# Mutating a minibinder against class I hydrophobin 7

The target is class I hydrophobin 7 from Pleurotus ostreatus: SPLQVRTSDKCNTGTVHCCNSMKKSDSADISKIASLLQLDVKGVVGDVGLQCSPLVSLVGGGSKCSGQTVCCDQTKFNGLVNIGCSPINVGL

The starting design is a 71-residue minibinder: MTKLEKKYLRKLKKAGSFQSLRIIFARILAVGSRSEKKYLFKEFRKEFKKKRPKDFNKAKDLAKELYLDMQ

The site combines a helical stretch of the target, bearing Lys32, Ile33, Leu36 and Leu37, with the strand residues Leu50 and Leu80 and nearby loop residues such as Gln51. It is largely hydrophobic, with some polar and charged groups. Binder helix 2 lies across it from Arg22 to Val31, while helix 4 meets target Lys32 and Leu36. All structures and binding effects here come from computation, not experiment. Each mutant is compared with its parent sequence, the best design up to that point.

1. L29V+A30V+L62F+L66M is predicted to weaken binding. On binder helix 2, Val29 keeps its partners, and Val30 reaches beyond target Leu50 to Ile33, Gln51 and Leu80. On helix 4, Phe62 still meets target Leu36, but Met66 leaves that residue and only grazes Lys32. Binder Arg22 also loses its hold on target Leu36. These losses may outweigh the gains, which include new hydrogen bonds from binder Glu65, but no single mutation can be blamed.

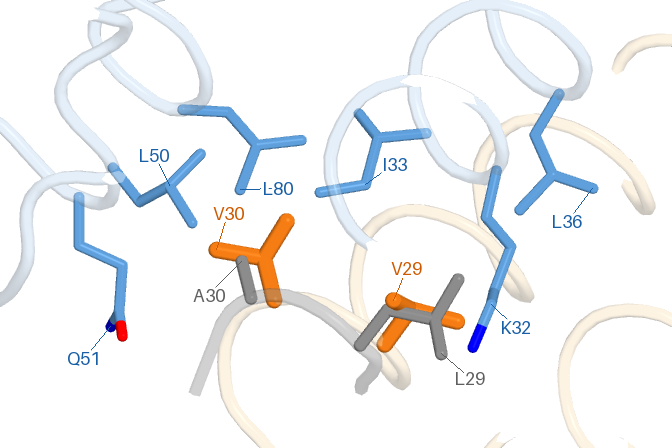
A30V and L29V near target Lys32, Ile33, Leu50 and Leu80, with old side chains gray, new ones orange and target residues blue. The close-ups each come from a single predicted structure, whose polar contacts are dashed; the text goes by what most predictions agree on, which may be fewer bonds.

2. M1L+A30I has higher predicted affinity and becomes the parent sequence. Binder position 1, in a loop, has no lasting contact before or after. Where Ala30 touches only target Leu50, Ile30 adds Ile33, Gln51 and Leu80. Broader coverage of this hydrophobic patch is the likely explanation, although the two mutations are not tested separately.

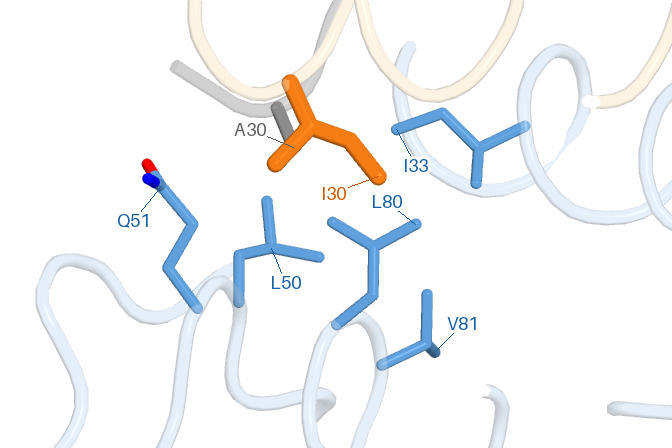
A30I among target Ile33, Leu50, Gln51 and Leu80.

3. With R22I, predicted binding is far weaker. In the parent sequence, Arg22 on helix 2 rests against target Leu36 and hydrogen-bonds to the backbone of Ser35. The mutant cannot be placed reliably on the target. Isoleucine is shorter and branches close to the backbone, so it may lack the reach and flexibility this position needs.

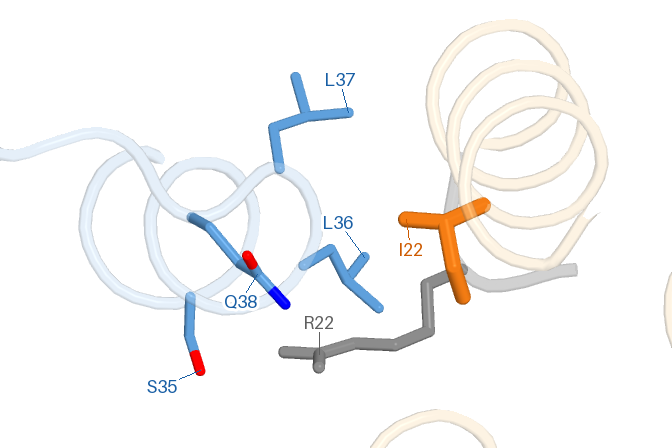
R22I beside target Ser35, Leu36, Leu37 and Gln38.

4. R22I+I23K+I30L+V31T underperforms by a wide margin in silico. No dependable complex emerges, so the new contacts are unknown. Besides repeating R22I, the mutant puts a charge where binder Ile23 meets target Leu37 and Phe77, and alters two helix 2 residues that touch target Gln51. R22I is damaging enough alone that little can be learned about the others.

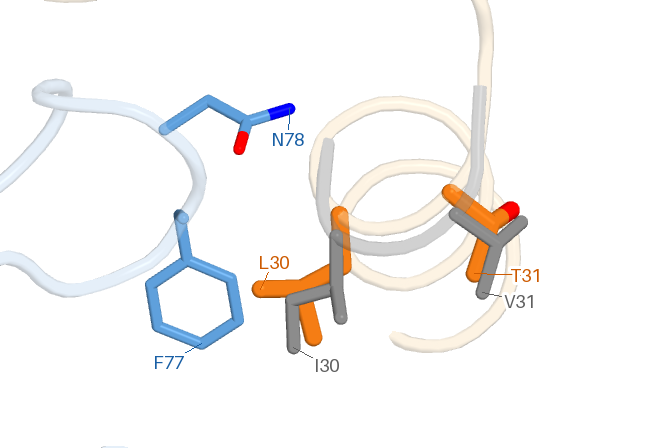
I30L and V31T with target Phe77 and Asn78, the old binder overlaid on the new pose.

5. F18Y+Q19M+A26V+I30V is predicted to strengthen binding, and all four helix 2 mutations are carried forward. Gln19 only brushes target Gln38, whereas Met19 settles against Leu37. Val26 meets target Ile33, Leu37 and Leu80, in place of alanine's Leu36 and Leu37. Val30 keeps only target Leu50, and Tyr18 has no stable partner. The binder shifts, and its Arg27 gains hydrogen bonds to target Gln51 and the Phe77 backbone, while its Arg22 loses the bond to Ser35. New packing and new polar contacts may both contribute.

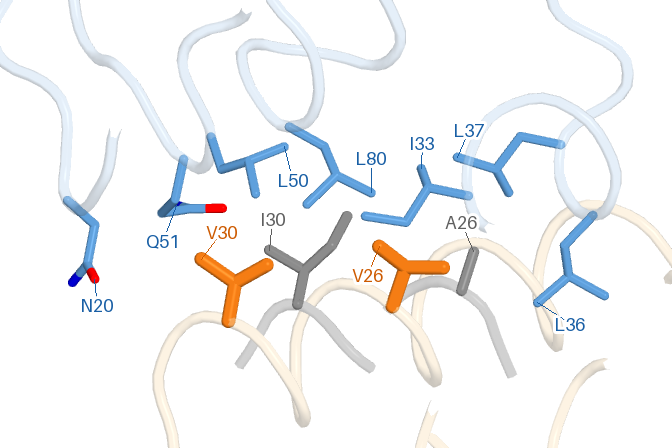
I30V and A26V with target Ile33, Leu37, Leu50 and Leu80.

6. For R22I+R27E, predicted affinity is much lower. In the parent sequence, Arg22 bonds to the backbone of target Leu36, and Arg27 to target Gln51 and the Phe77 backbone. Neither isoleucine nor negatively charged glutamate can donate such bonds from its side chain. The mutant's placement is uncertain, and the two effects cannot be separated.

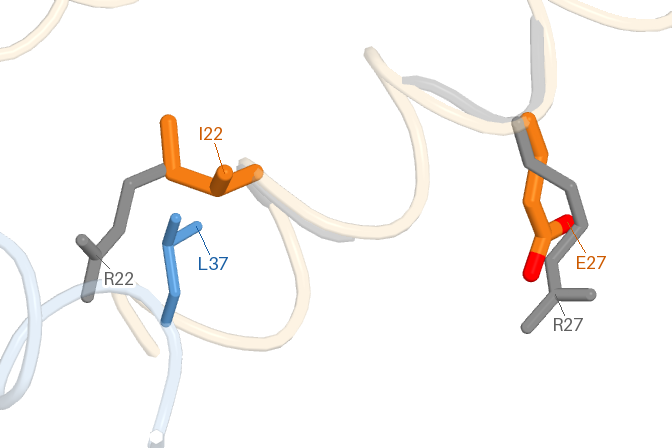
R27E and R22I with target Leu37, the old binder superimposed on the new pose.

7. A59K sharply reduces predicted binding. Ala59 on binder helix 4 just grazes target Leu36, and Lys59 finds no regular partner. Elsewhere, binder Arg22 and Arg27 lose their hydrogen bonds to target Leu36 and Gln51, respectively. A long, charged residue may disturb how the helices sit, though the contacts at position 59 do not explain so large an effect.

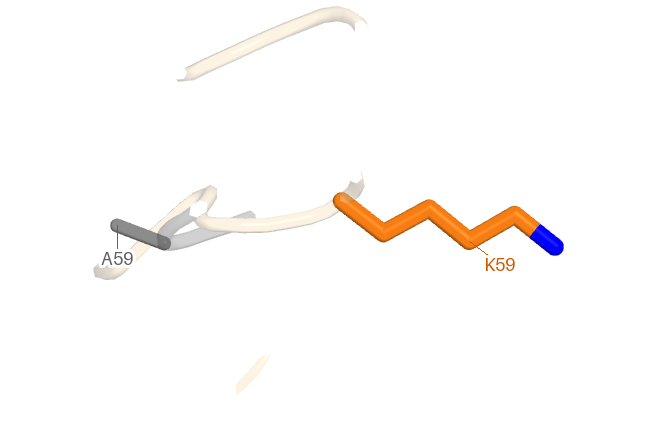
A59K, with the old binder overlaid on the new pose and no target residue near enough to draw.

8. R27I+L62Y gives much weaker predicted binding. Isoleucine cannot supply the hydrogen bonds of binder Arg27, and tyrosine brings a bulky ring to the spot on helix 4 where Leu62 fits against target Lys32, Ser35 and Leu36. Either could hurt, but there is no trustworthy model of the complex to examine.

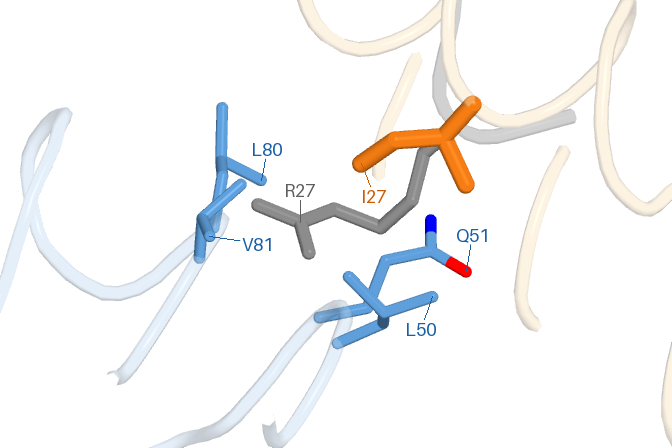
R27I near target Leu50, Gln51 and Leu80, the old binder laid over the new pose.

9. V26I leaves predicted binding essentially unchanged, so the parent sequence stays. Ile26 keeps target Ile33, Leu37 and Leu80 and adds Leu36, while binder Arg22 and Leu62 each give up some packing. This hydrophobic spot seems to have room for an extra carbon without rewarding it.

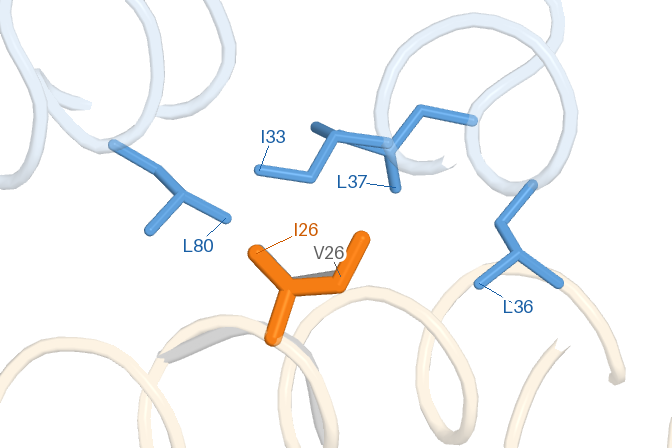
V26I among target Ile33, Leu36, Leu37 and Leu80.

10. R22N+R27F is predicted to weaken binding severely. Its bound arrangement is too uncertain to read. Asparagine is probably too short to follow binder Arg22 along target Leu36. Phenylalanine at binder position 27 offers hydrophobic bulk, but no hydrogen-bond donor for target Gln51 or Phe77.

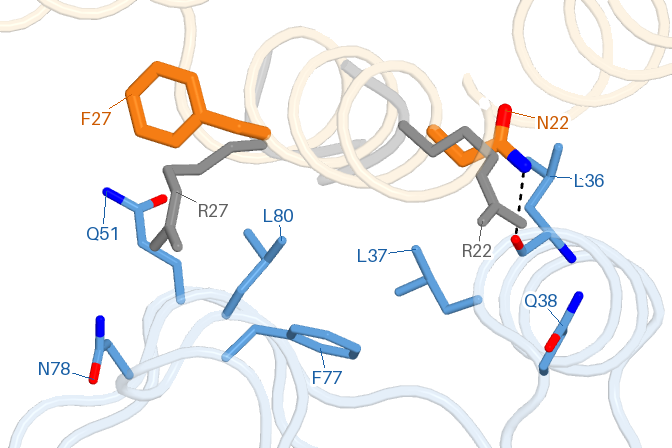
R27F and R22N with target Leu36, Gln51, Phe77 and Leu80.

11. With R27L alone, predicted affinity is far lower. Binder Arg27 both lies against target Gln51 and Leu80 and hydrogen-bonds to Gln51 and the Phe77 backbone. Leucine could provide only packing, and no convincing complex results. This single mutation shows that the arginine matters in the predictions, probably through its polar tip.

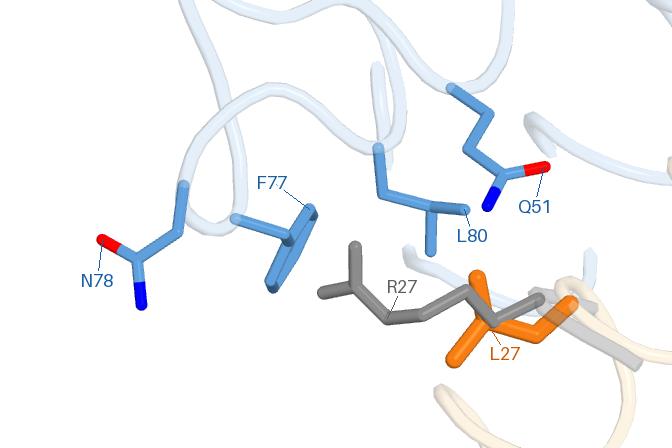
R27L beside target Gln51, Phe77, Asn78 and Leu80.

12. R27E+V30L+L62I+L68E underperforms the parent sequence in silico. Binder Glu27 retains only contact with target Leu80, losing arginine's hydrogen bonds. Binder Leu30 adds target Gln51 and Leu80 and bonds to Gln51 through its own backbone, perhaps cushioning the loss. On helix 4, Ile62 drops target Ser35, and position 68 stays out of the interface.

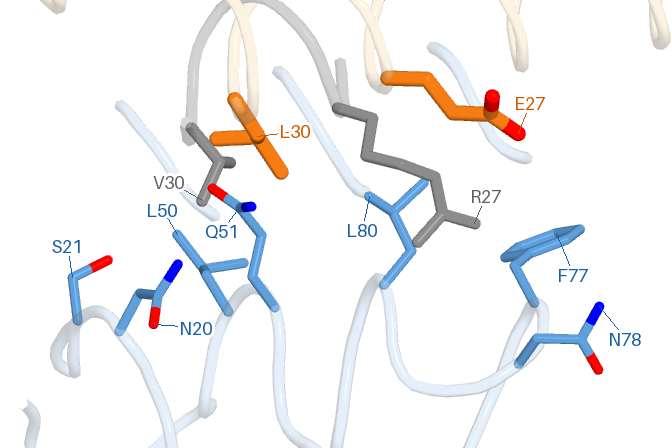
V30L and R27E with target Leu50, Gln51, Phe77 and Leu80.

13. R27H lowers predicted affinity. Binder His27 still touches target Leu80 but bonds to neither Gln51 nor Phe77, and binder Met19 loses target Leu37. Histidine can donate hydrogen bonds, so the likely shortfall is in reach and geometry.

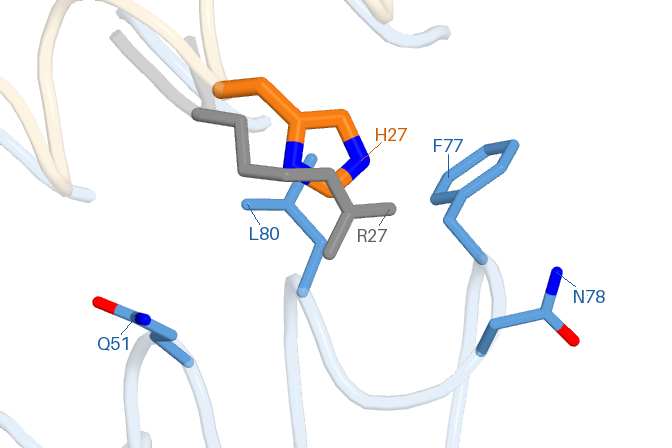
R27H near target Gln51, Phe77, Asn78 and Leu80.

14. For M19V+R22K+V30Q+E65D, predicted binding is greatly reduced. Binder Lys22 preserves arginine's contacts, but Val19 no longer reaches target Leu37, and the shorter Asp65 loses the salt bridge to target Lys32. Binder Gln30 trades target Leu50 for Gln51 and Leu80, bonding to the latter's backbone, while binder Arg27 loses its hydrogen bonds. Several losses probably add up.

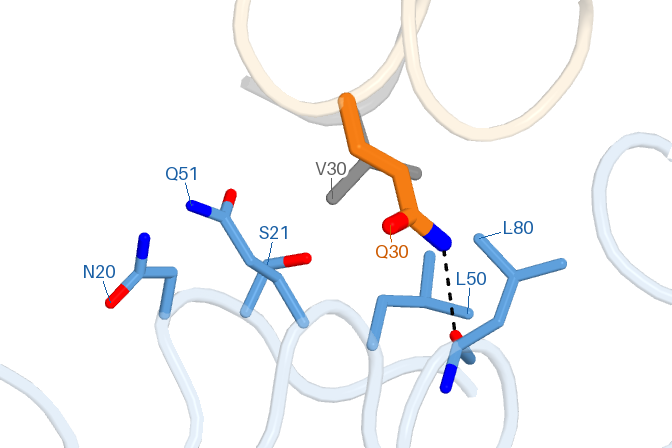
V30Q among target Asn20, Leu50, Gln51 and Leu80.

15. R22M improves predicted binding and joins the parent sequence. Met22 gives up arginine's hydrogen bond to the backbone of target Leu36 but lies against both Leu36 and Leu37. Binder Tyr18 now bonds to that backbone instead. Long, flexible and unbranched, methionine seems to suit these leucines in a way that isoleucine, although also hydrophobic, does not.

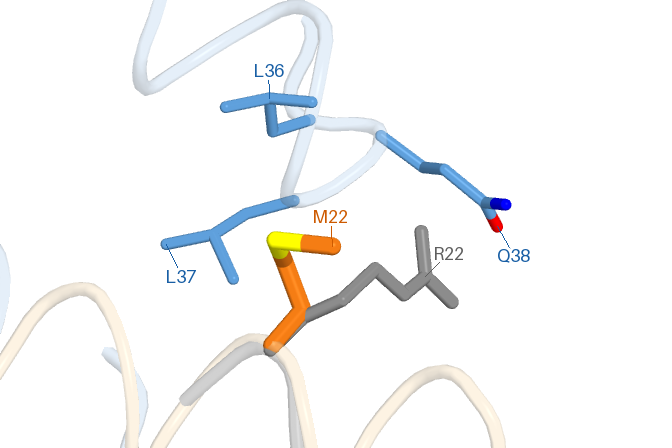
R22M beside target Leu36, Leu37 and Gln38.

16. With M22F+V31S, predicted binding is weaker. Binder Phe22 holds target Leu36 but loses Leu37, and Ser31 replaces valine's packing against target Gln51 with a hydrogen bond. Binder Val26 and Leu66 also lose target Ile33 and Leu36, respectively. The rigid ring may fit less well than methionine, though the serine could share responsibility.

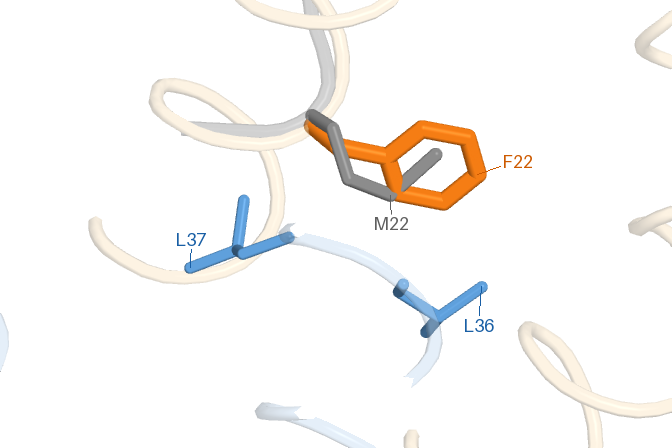
M22F next to target Leu36 and Leu37.

17. V26I+F41Y performs about as well as the parent sequence in silico and is not kept. Ile26 meets the same target residues as valine, namely Ile33, Leu37 and Leu80, and position 41 on binder helix 3 remains out of contact. The result agrees with that of V26I alone.

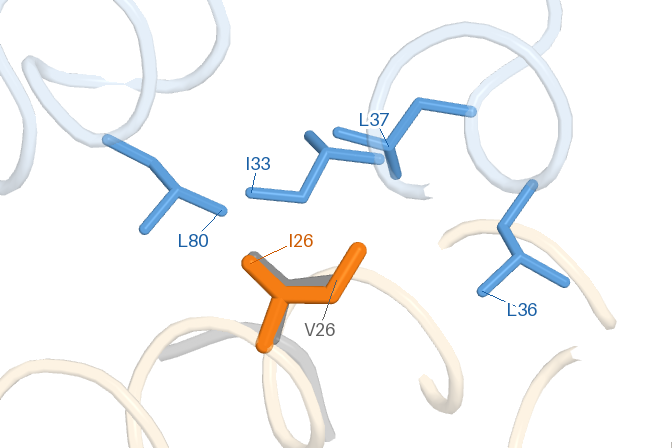
V26I with target Ile33, Leu36, Leu37 and Leu80.

18. R27E+V30L+V31T+R52E has much lower predicted affinity. Binder Glu27 again keeps only target Leu80. Binder Leu30 exchanges target Asn20 for Gln51, Thr31 hydrogen-bonds to that same glutamine, and the loop residue Glu52 has no steady partner. The salt bridge from binder Glu65 to target Lys32 also disappears. Given the single mutants at position 27, losing the arginine is probably a major cause.

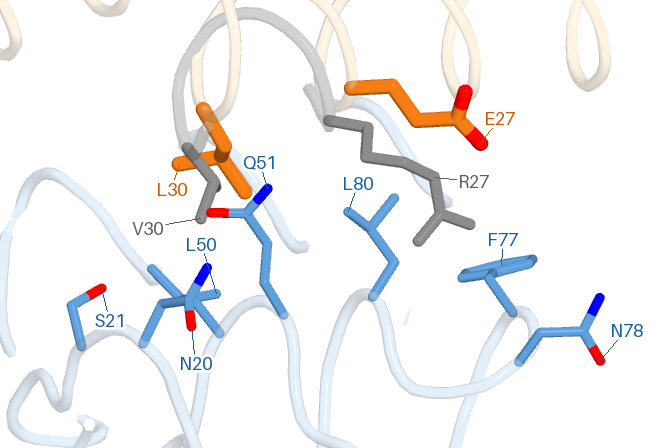
V30L and R27E near target Asn20, Leu50, Gln51 and Leu80.

19. V30I makes no appreciable difference to predicted binding, and valine stays. Both side chains rest against target Asn20 and Leu50. Unlike the earlier step up from alanine, this enlargement gives binder position 30 no new partners, which suggests that valine is already large enough in this setting.

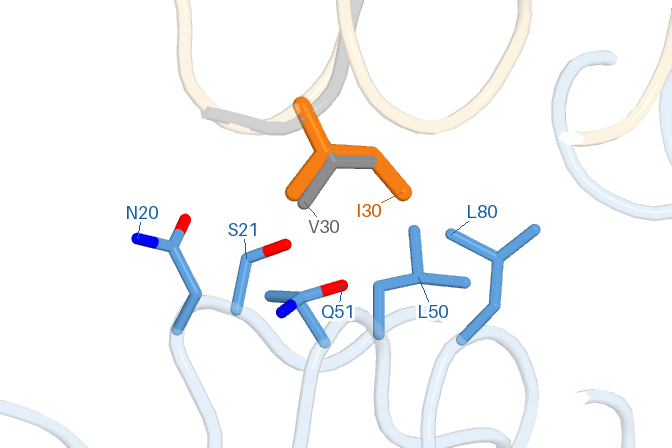
V30I among target Asn20, Leu50, Gln51 and Leu80.

The best design overall is mutant 15, whose predicted binding is far stronger than that of the start and whose interface is modelled with confidence. It carries M1L+F18Y+Q19M+R22M+A26V+A30V.

Its sequence is: LTKLEKKYLRKLKKAGSYMSLMIIFVRILVVGSRSEKKYLFKEFRKEFKKKRPKDFNKAKDLAKELYLDMQ

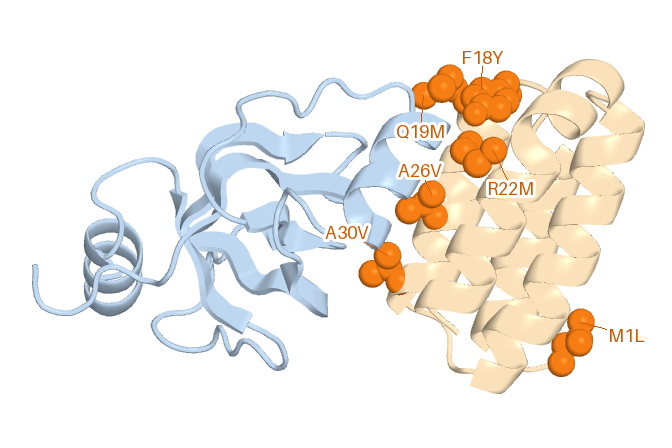
The whole final complex, with the target pale blue, the binder pale orange and side chains that differ from the start as orange spheres.

The predictions favor a binder whose helix 2 presents a hydrophobic face to the target's leucines. Flexible methionine suits binder position 22, against target Leu36 and Leu37. Valine and isoleucine serve about equally at position 26, against target Ile33, Leu37 and Leu80, and at position 30, against target Leu50. Binder Met19 and Ile23 extend this face to target Phe77, and binder Val31 covers target Gln51, although their separate contributions are untested.

The predictions also favor a few well-placed polar groups. The clearest is binder Arg27, which reaches target Gln51 and the Phe77 backbone; every mutant that replaces it underperforms in silico. Binder Tyr18 supplies a hydrogen bond to the target's Leu36 backbone. On helix 4, Leu62 and Leu66 cover target Lys32 and Leu36, while Glu65 and Asp69 form salt bridges with that lysine.

The changes to avoid are replacing Arg27 and placing isoleucine at binder position 22 or lysine at 59. Aromatic rings at 22 or 62, glutamine at 30 and a shorter acid at 65 also look unfavorable, but that evidence comes only from mutants with several mutations.